Mutating a nanobody against the toxin HicA

The target is HicA, the toxin of a bacterial toxin–antitoxin pair.

Target sequence: MSSAERLLARMRQTAAGWGQDNLDALYKGFGFQAREGKHTVYKHPKYPQLRATVPRHGSLAKGYVRYAVKLIDTLKSLEEGGDE

Starting nanobody: EVQLLESGGGEVQPGGSLRLSCAASGFTLSNYWMSWYRQAPGKQREWVSTIGKLDFIEYAESVKGRFTISRDNAKNTLYLQMSSLRAEDTAVYYCAKAEEIYFGEDYGEEGVDYWGQGTLVTVKP

Predicted starting complex, target first:
């Protein structure tokens, strides 16, 4: 199990107590590419509809974490369906 | 031109129900983050609920289980079904459009591009 898979599992258990650095590790570990600016934008190169904008804060509201989990679950579904 | 037109507000007894509508024009509602906010007299405007991309839905804890956000893409209209209304739900309710989502309670307005005019909901004491 990768470190990104471990982060995902922990974030499923609780959306509290995570920061931008944690989401950065999560997104990059699942193949998202980061673009820096006023906020960090994460976008998947194969599925560009999968994107999120995350403020550069050490502590994030729970919604950012829940949406990240939703994006990665969607990615896994697309990759599973695409292989079939 | 972007417009957001709320309707459906009114007076209701405690425990009652109302359905708010927000008709959108000038953009395709499903391409954006759409939210409801509310502002009680003498208070700051607060986030209520969001529906966005991938059918992602979030609610403020104070309304979870009582309010349901939804949209009708064919009518380009956002809805808020409110039930089990309480006196503290009395507020002007606003429809909001954003390209980027900000989930912070006190800072949730930072990303809002356009606001509706508001519709008043009064829950009688």
């Amino acid at each position: 199990m990768s470190s990104a898979e471990r982060l995902l599992a922990r974030m499923r258990q609780t959306a509290a107590g995570w920061g931008q650095d944690n989401l950065d590790a999560l997104y990059k570990g699942f193949g998202f590419q980061a673009r820096e600016g006023k906020h960090t934008v994460y976008k998947h190169p194969k599925y560009p509809q999968l994107r999120a904008t995350v403020p550069r804060h050490g502590s994030l509201a729970k919604g950012y974490v829940r949406y990240a989990v939703k994006l990665i679950d969607t990615l896994k579904s697309l990759e599973e369906g695409g292989d079939e | 031109e972007v417009q957001l037109l709320e309707s459906g507000g009114g007076e209701v007894q405690p425990g009652g129900s109302l359905r708010l509508s927000c008709a959108a024009s000038g953009f395709t509602l499903s391409n954006y983050w759409m939210s409801w906010y509310r502002q009680a007299p003498g208070k700051q405007r607060e986030w209520v609920s969001t529906i966005g991309k991938l059918d992602f839905i979030e609610y403020a804890e104070s309304v979870k289980g009582r309010f349901t956000i939804s949209r009708d893409n064919a009518k380009n209209t956002l809805y808020l079904q409110m039930s089990s209304l309480r006196a503290e739900d009395t507020a002007v309710y606003y429809c909001a459009k954003a390209e980027e989502i900000y989930f912070g309670e006190d800072y949730g307005e930072e990303g809002v591009d356009y606001w509706g005019q508001g519709t008043l909901v009064t829950v009688k004491p």

The site centres on a helical stretch of HicA, where Gly63, Tyr64 and Tyr67 lie beside positively charged Arg66 and Lys70. The starting binder meets it with Trp33 in CDR1, Leu54, Phe56 and Glu58 in CDR2, and Phe103 in CDR3, while binder Tyr102 hydrogen-bonds to target His39. Each chain is numbered sequentially, without an antibody scheme, and all mutations are in the binder. Every structure and outcome here is computed rather than measured.

1. Q: What does p.Phe56Ser do in CDR2? A: The variant ranks about the same, so the start remains the running best. Phenylalanine lies against target Arg66, Tyr67 and Lys70, whereas serine only grazes the last two. Binder Lys53 and Leu54 gain contact with target Tyr67, which may compensate for the missing ring.

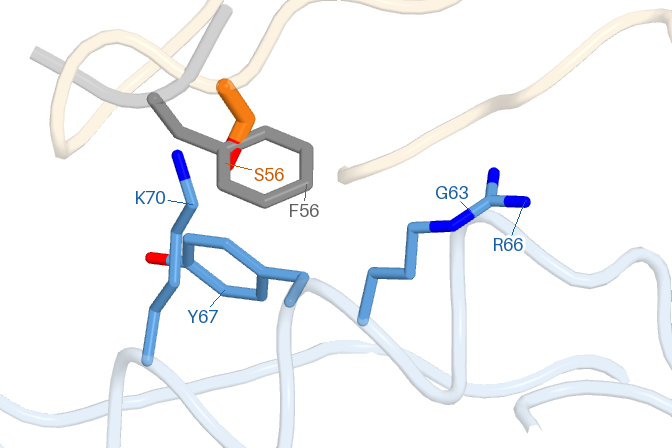
Close-up of p.Phe56Ser, with the old side chain gray, the new one orange, and target Gly63, Arg66, Tyr67 and Lys70 blue. In every panel, a dashed line is a polar contact in that particular model; a bond that most other predictions lack is treated as absent in the text.

2. Q: How does p.Ile101Glu fare in CDR3? A: It ranks better and becomes the running best. Isoleucine only brushes target Thr53 and Tyr64. Glutamate rests against target Ala52, Thr53 and Tyr67 and hydrogen-bonds to the Thr53 backbone. That bond, impossible for a hydrocarbon side chain, may help tie CDR3 to the target's strand.

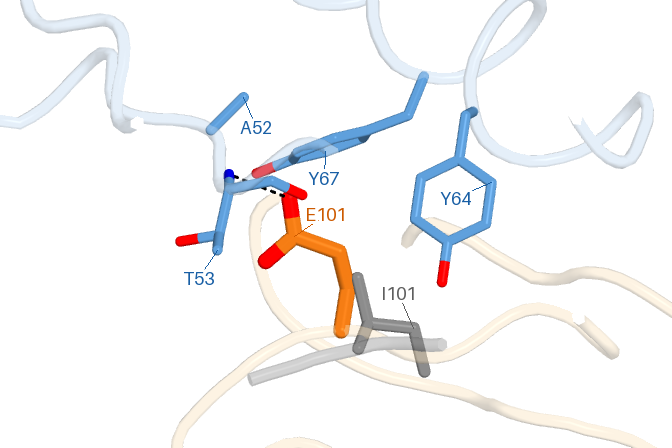
Mutation p.Ile101Glu with target Ala52, Thr53, Tyr64 and Tyr67.

3. Q: With Glu101 in place, what about p.Phe103Val in CDR3? A: It is expected to hurt greatly. Valine keeps contact with target Gly63 and Tyr64, with a backbone hydrogen bond to the latter, but misses Tyr67. Binder Glu101 also loses its bond to target Thr53, suggesting that the ring supports the surrounding loop.

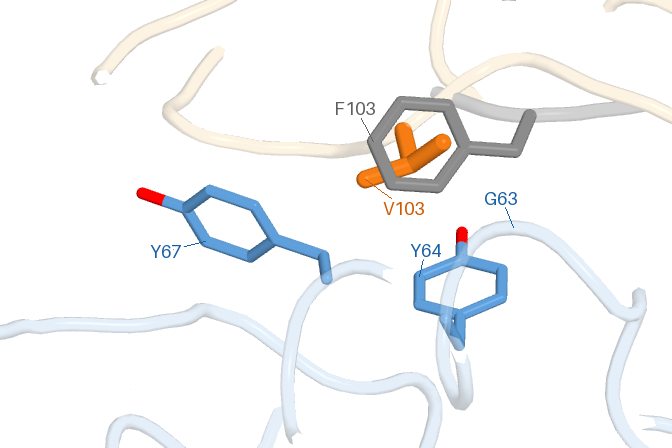
Mutation p.Phe103Val with target Gly63, Tyr64 and Tyr67.

4. Q: What follows from p.Trp33Tyr in CDR1? A: The variant ranks far worse. Tryptophan leans on target Tyr67, but with tyrosine the binder cannot be placed reliably, so its new contacts are unknown. The broader indole ring may supply packing that tyrosine cannot.

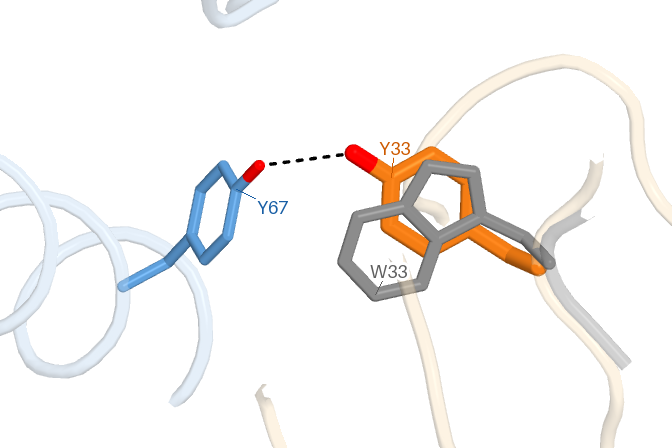
Mutation p.Trp33Tyr with target Tyr67.

5. Q: How does p.Phe56Ile compare with the running best? A: It ranks far worse. The ring that meets target Arg66, Tyr67 and Lys70 is gone, and no trustworthy arrangement emerges. Since serine is tolerated in the starting design, isoleucine's branched shape may matter more than the loss of aromaticity.

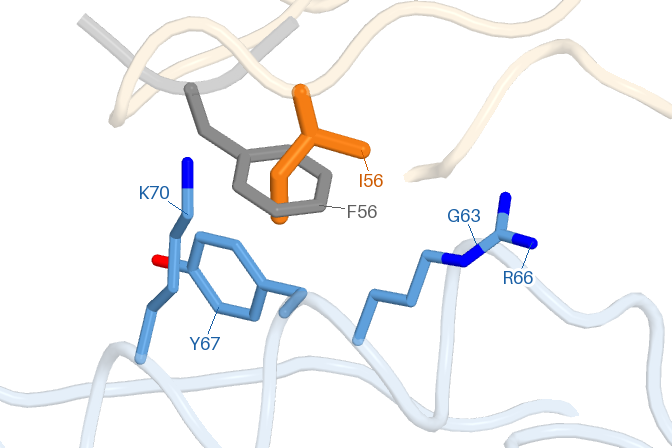
Mutation p.Phe56Ile with target Arg66, Tyr67 and Lys70.

6. Q: What is the effect of p.Glu105Phe in CDR3? A: It is expected to hurt badly. Glutamate has no lasting target contact, while phenylalanine reaches target Gly63, Tyr64 and Tyr67. However, the binder shifts, and its Glu58 loses packing against target Gly63 and Arg66. The new ring may compete for the patch that binder Phe103 occupies.

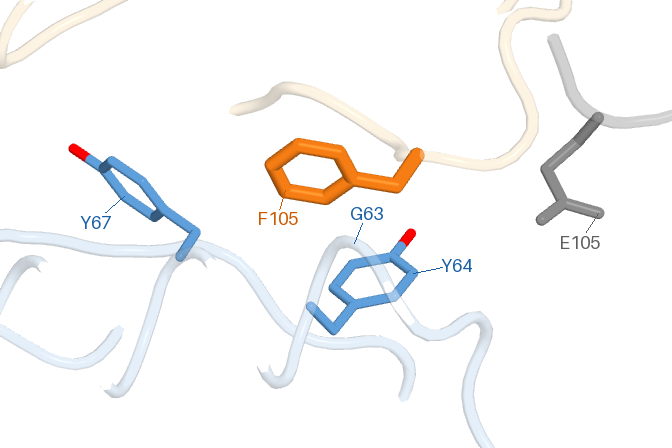
Mutation p.Glu105Phe with target Gly63, Tyr64 and Tyr67, the old binder overlaid on the new pose.

7. Q: And p.Glu105Gly? A: This variant also ranks far worse. Glycine adds a backbone hydrogen bond to target Tyr64, and binder Glu101 gains a salt bridge to target Arg51, but the binder again moves and its Glu58 loses the same packing. Extra flexibility may let the loop settle less favorably.

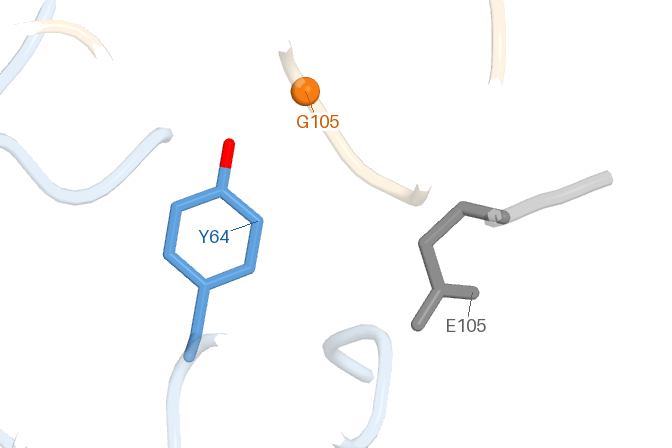
Mutation p.Glu105Gly with target Tyr64, the old binder overlaid on the new pose.

8. Q: What does p.Glu58Val do in CDR2? A: It is expected to hurt substantially. Glutamate sits against target Gly63 and Arg66 and forms a salt bridge with the arginine. Short, uncharged valine scarcely reaches Arg66, so losing both charge pairing and packing is the likely cost.

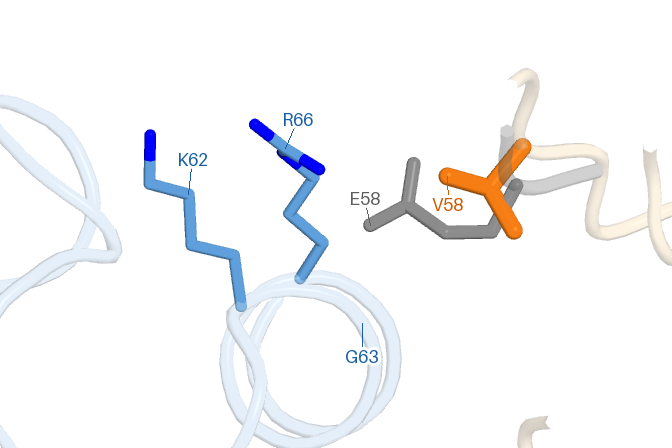
Mutation p.Glu58Val with target Lys62, Gly63 and Arg66.

9. Q: How does p.Gly104Ala fare in CDR3? A: It ranks far worse. Glycine's faint contact with target Ala61 disappears, and binder Tyr107 leaves target Pro55. These small changes hardly explain so large a drop, but the loop may need a backbone shape that glycine adopts more easily.

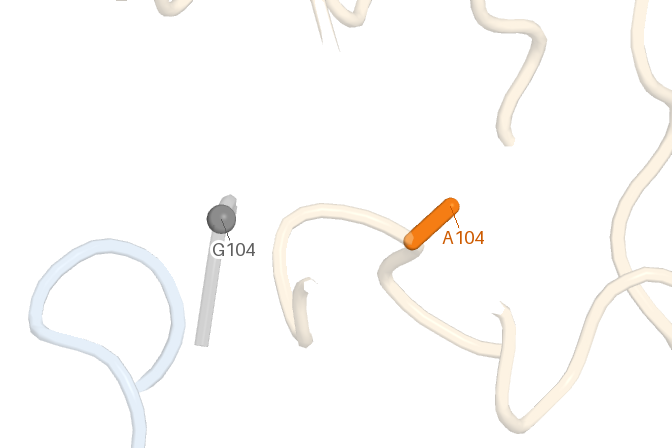
Mutation p.Gly104Ala, the old binder overlaid on the new pose, with no target residue near enough to draw.

10. Q: What happens with p.Phe103Trp? A: The mutation is expected to hurt greatly. Phenylalanine covers target Gly63, Tyr64 and Tyr67, whereas tryptophan only skims Tyr64. Target Thr53 also loses its packing with binder Glu100 and its hydrogen bond with binder Glu101. The larger ring probably fits this patch poorly.

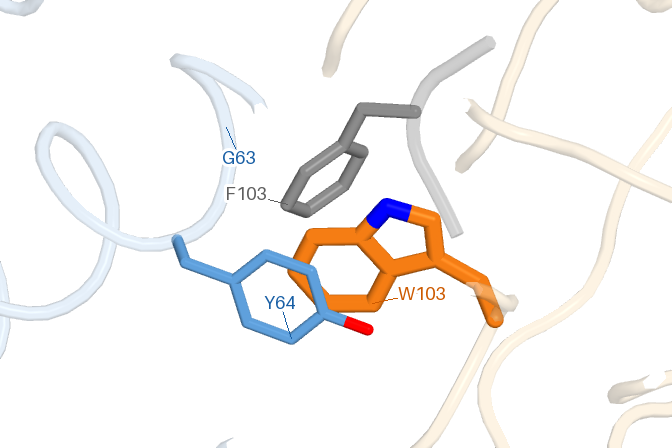
Mutation p.Phe103Trp with target Gly63 and Tyr64, the old binder overlaid on the new pose.

11. Q: What follows from p.Glu105Asp? A: It is expected to help, and the variant becomes the running best. Where glutamate has no steady partner, aspartate nestles against target His57, although binder Tyr107 loses contact with target Pro55. The same charge on a shorter side chain seems to suit this target loop.

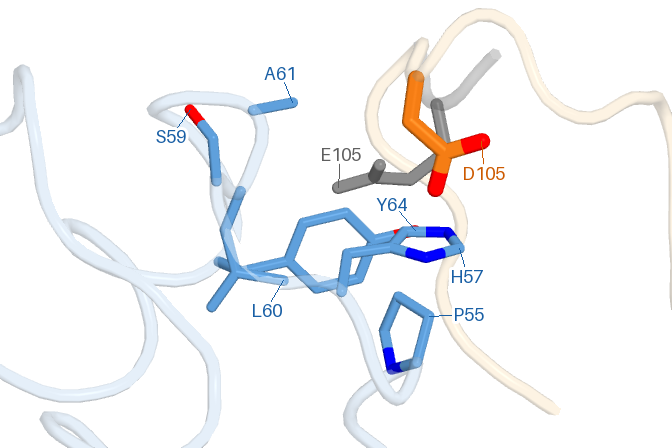
Mutation p.Glu105Asp with target Pro55, His57, Ala61 and Tyr64.

12. Q: With Glu101 and Asp105 carried forward, what does p.Glu100Pro do in CDR3? A: It ranks far worse. Proline gives up glutamate's contact with target Thr53, and binder Asp105 parts from target His57, though binder Tyr102 gains target His39. Proline's constrained backbone may distort the loop.

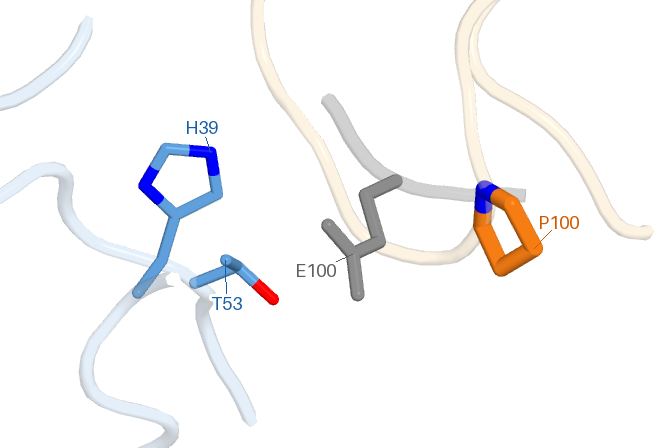
Mutation p.Glu100Pro with target His39 and Thr53.

13. Q: How does p.Glu101Gln fare? A: It is expected to hurt badly. Glutamine keeps the contacts with target Thr53 and Tyr67, including the hydrogen bond, and adds Ala52 and Tyr64, so its own contacts do not explain the result. The missing negative charge may matter, as may the lost contact between binder Asp105 and target His57.

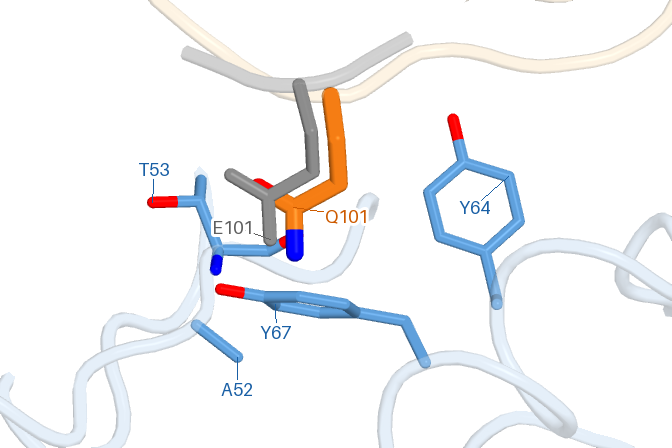
Mutation p.Glu101Gln with target Ala52, Thr53, Tyr64 and Tyr67.

14. Q: What about p.Glu58Pro? A: The variant ranks far worse. Its placement on HicA is too uncertain to read contacts from. Proline cannot reproduce glutamate's salt bridge to target Arg66 and may also disturb the binder's backbone.

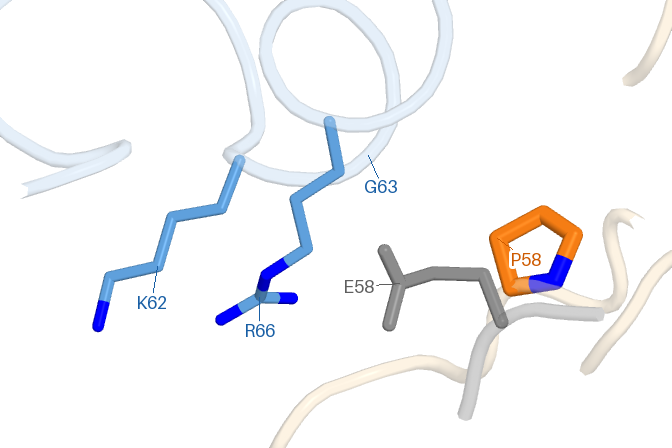
Mutation p.Glu58Pro with target Lys62, Gly63 and Arg66.

15. Q: What is the effect of p.Phe103Ile? A: It is expected to hurt greatly. Isoleucine retains target Tyr64 and Tyr67 but loses Gly63. The binder shifts, and its Glu100 and Glu101 come away from target Thr53. A branched aliphatic group apparently cannot replace a flat ring against this helix.

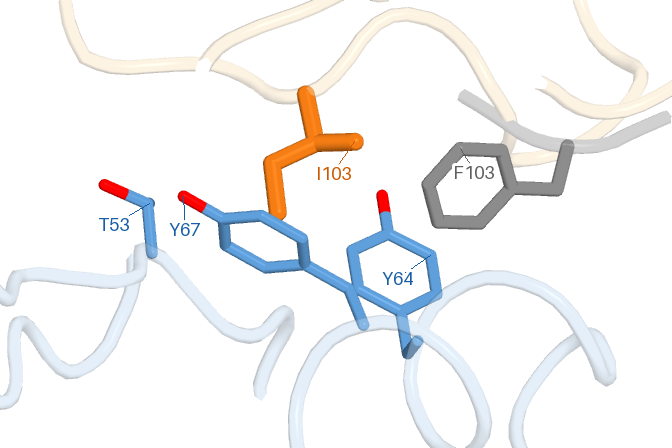
Mutation p.Phe103Ile with target Thr53, Tyr64 and Tyr67, the old binder overlaid on the new pose.

16. Q: What happens with p.Glu58Asp? A: It ranks worse. Aspartate keeps the salt bridge to target Arg66 and hydrogen-bonds to the backbone of target Gly63, but lacks glutamate's packing against both. Binder Asp105 also loses target His57. The milder drop than with valine or proline suggests that both charge and length count.

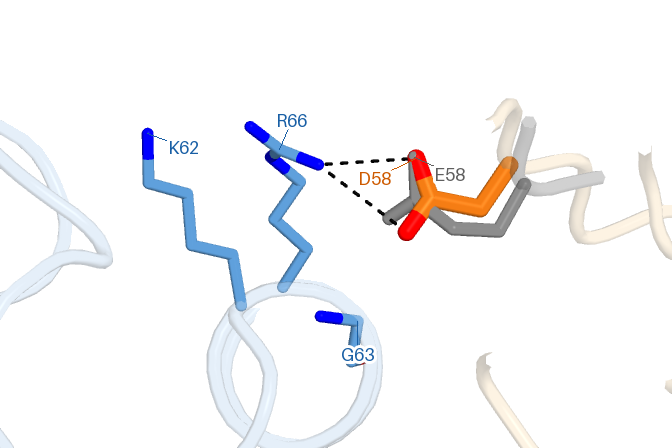
Mutation p.Glu58Asp with target Lys62, Gly63 and Arg66.

17. Q: How does p.Glu101Thr compare? A: It is expected to hurt. Threonine still meets target Tyr67 but no longer reaches the Thr53 backbone. Binder Glu100 trades packing against Thr53 for a hydrogen bond, perhaps softening the loss, while binder Asp105 leaves target His57. As with glutamine, removing the charge may contribute.

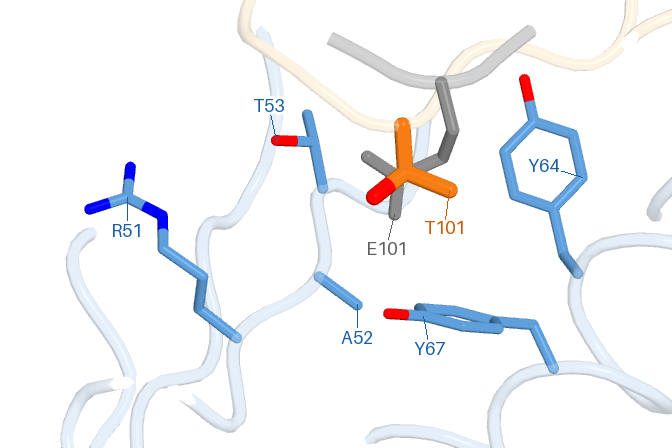
Mutation p.Glu101Thr with target Arg51, Ala52, Thr53, Tyr64 and Tyr67.

The overall best design carries p.Ile101Glu and p.Glu105Asp. It ranks far better than the start, and its interface is predicted with moderate confidence.

Final sequence: EVQLLESGGGEVQPGGSLRLSCAASGFTLSNYWMSWYRQAPGKQREWVSTIGKLDFIEYAESVKGRFTISRDNAKNTLYLQMSSLRAEDTAVYYCAKAEEEYFGDDYGEEGVDYWGQGTLVTVKP

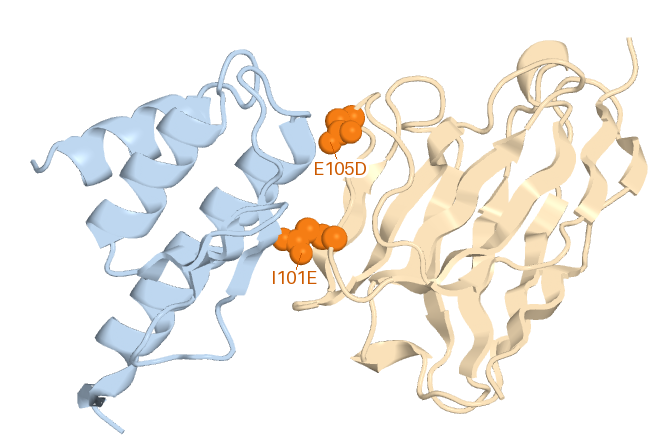
The whole final complex, with HicA pale blue, the binder pale orange and the side chains that differ from the start as orange spheres.

Against the HicA helix, the predictions favor binder Trp33 beside target Tyr67, binder Phe103 across target Gly63, Tyr64 and Tyr67, and binder Glu58 paired with target Arg66. Binder Phe56 also lies here, although serine is tolerated in the starting design. Along the neighboring strand and loop, they favor an acidic CDR3, with Glu100 and Glu101 at target Thr53, flexible Gly104, and short Asp105 at target His57. Binder Glu110 forms a modelled salt bridge with target Lys38, but no variant tests its value.

The predictions argue against resizing the binder's rings at 33 and 103, putting isoleucine at 56 or alanine at 104, introducing proline at 58 or 100, and removing the charge at 58, 101 or 105. They favor side chains that fit the existing arrangement, since every variant that shifts the binder ranks far worse despite making new contacts.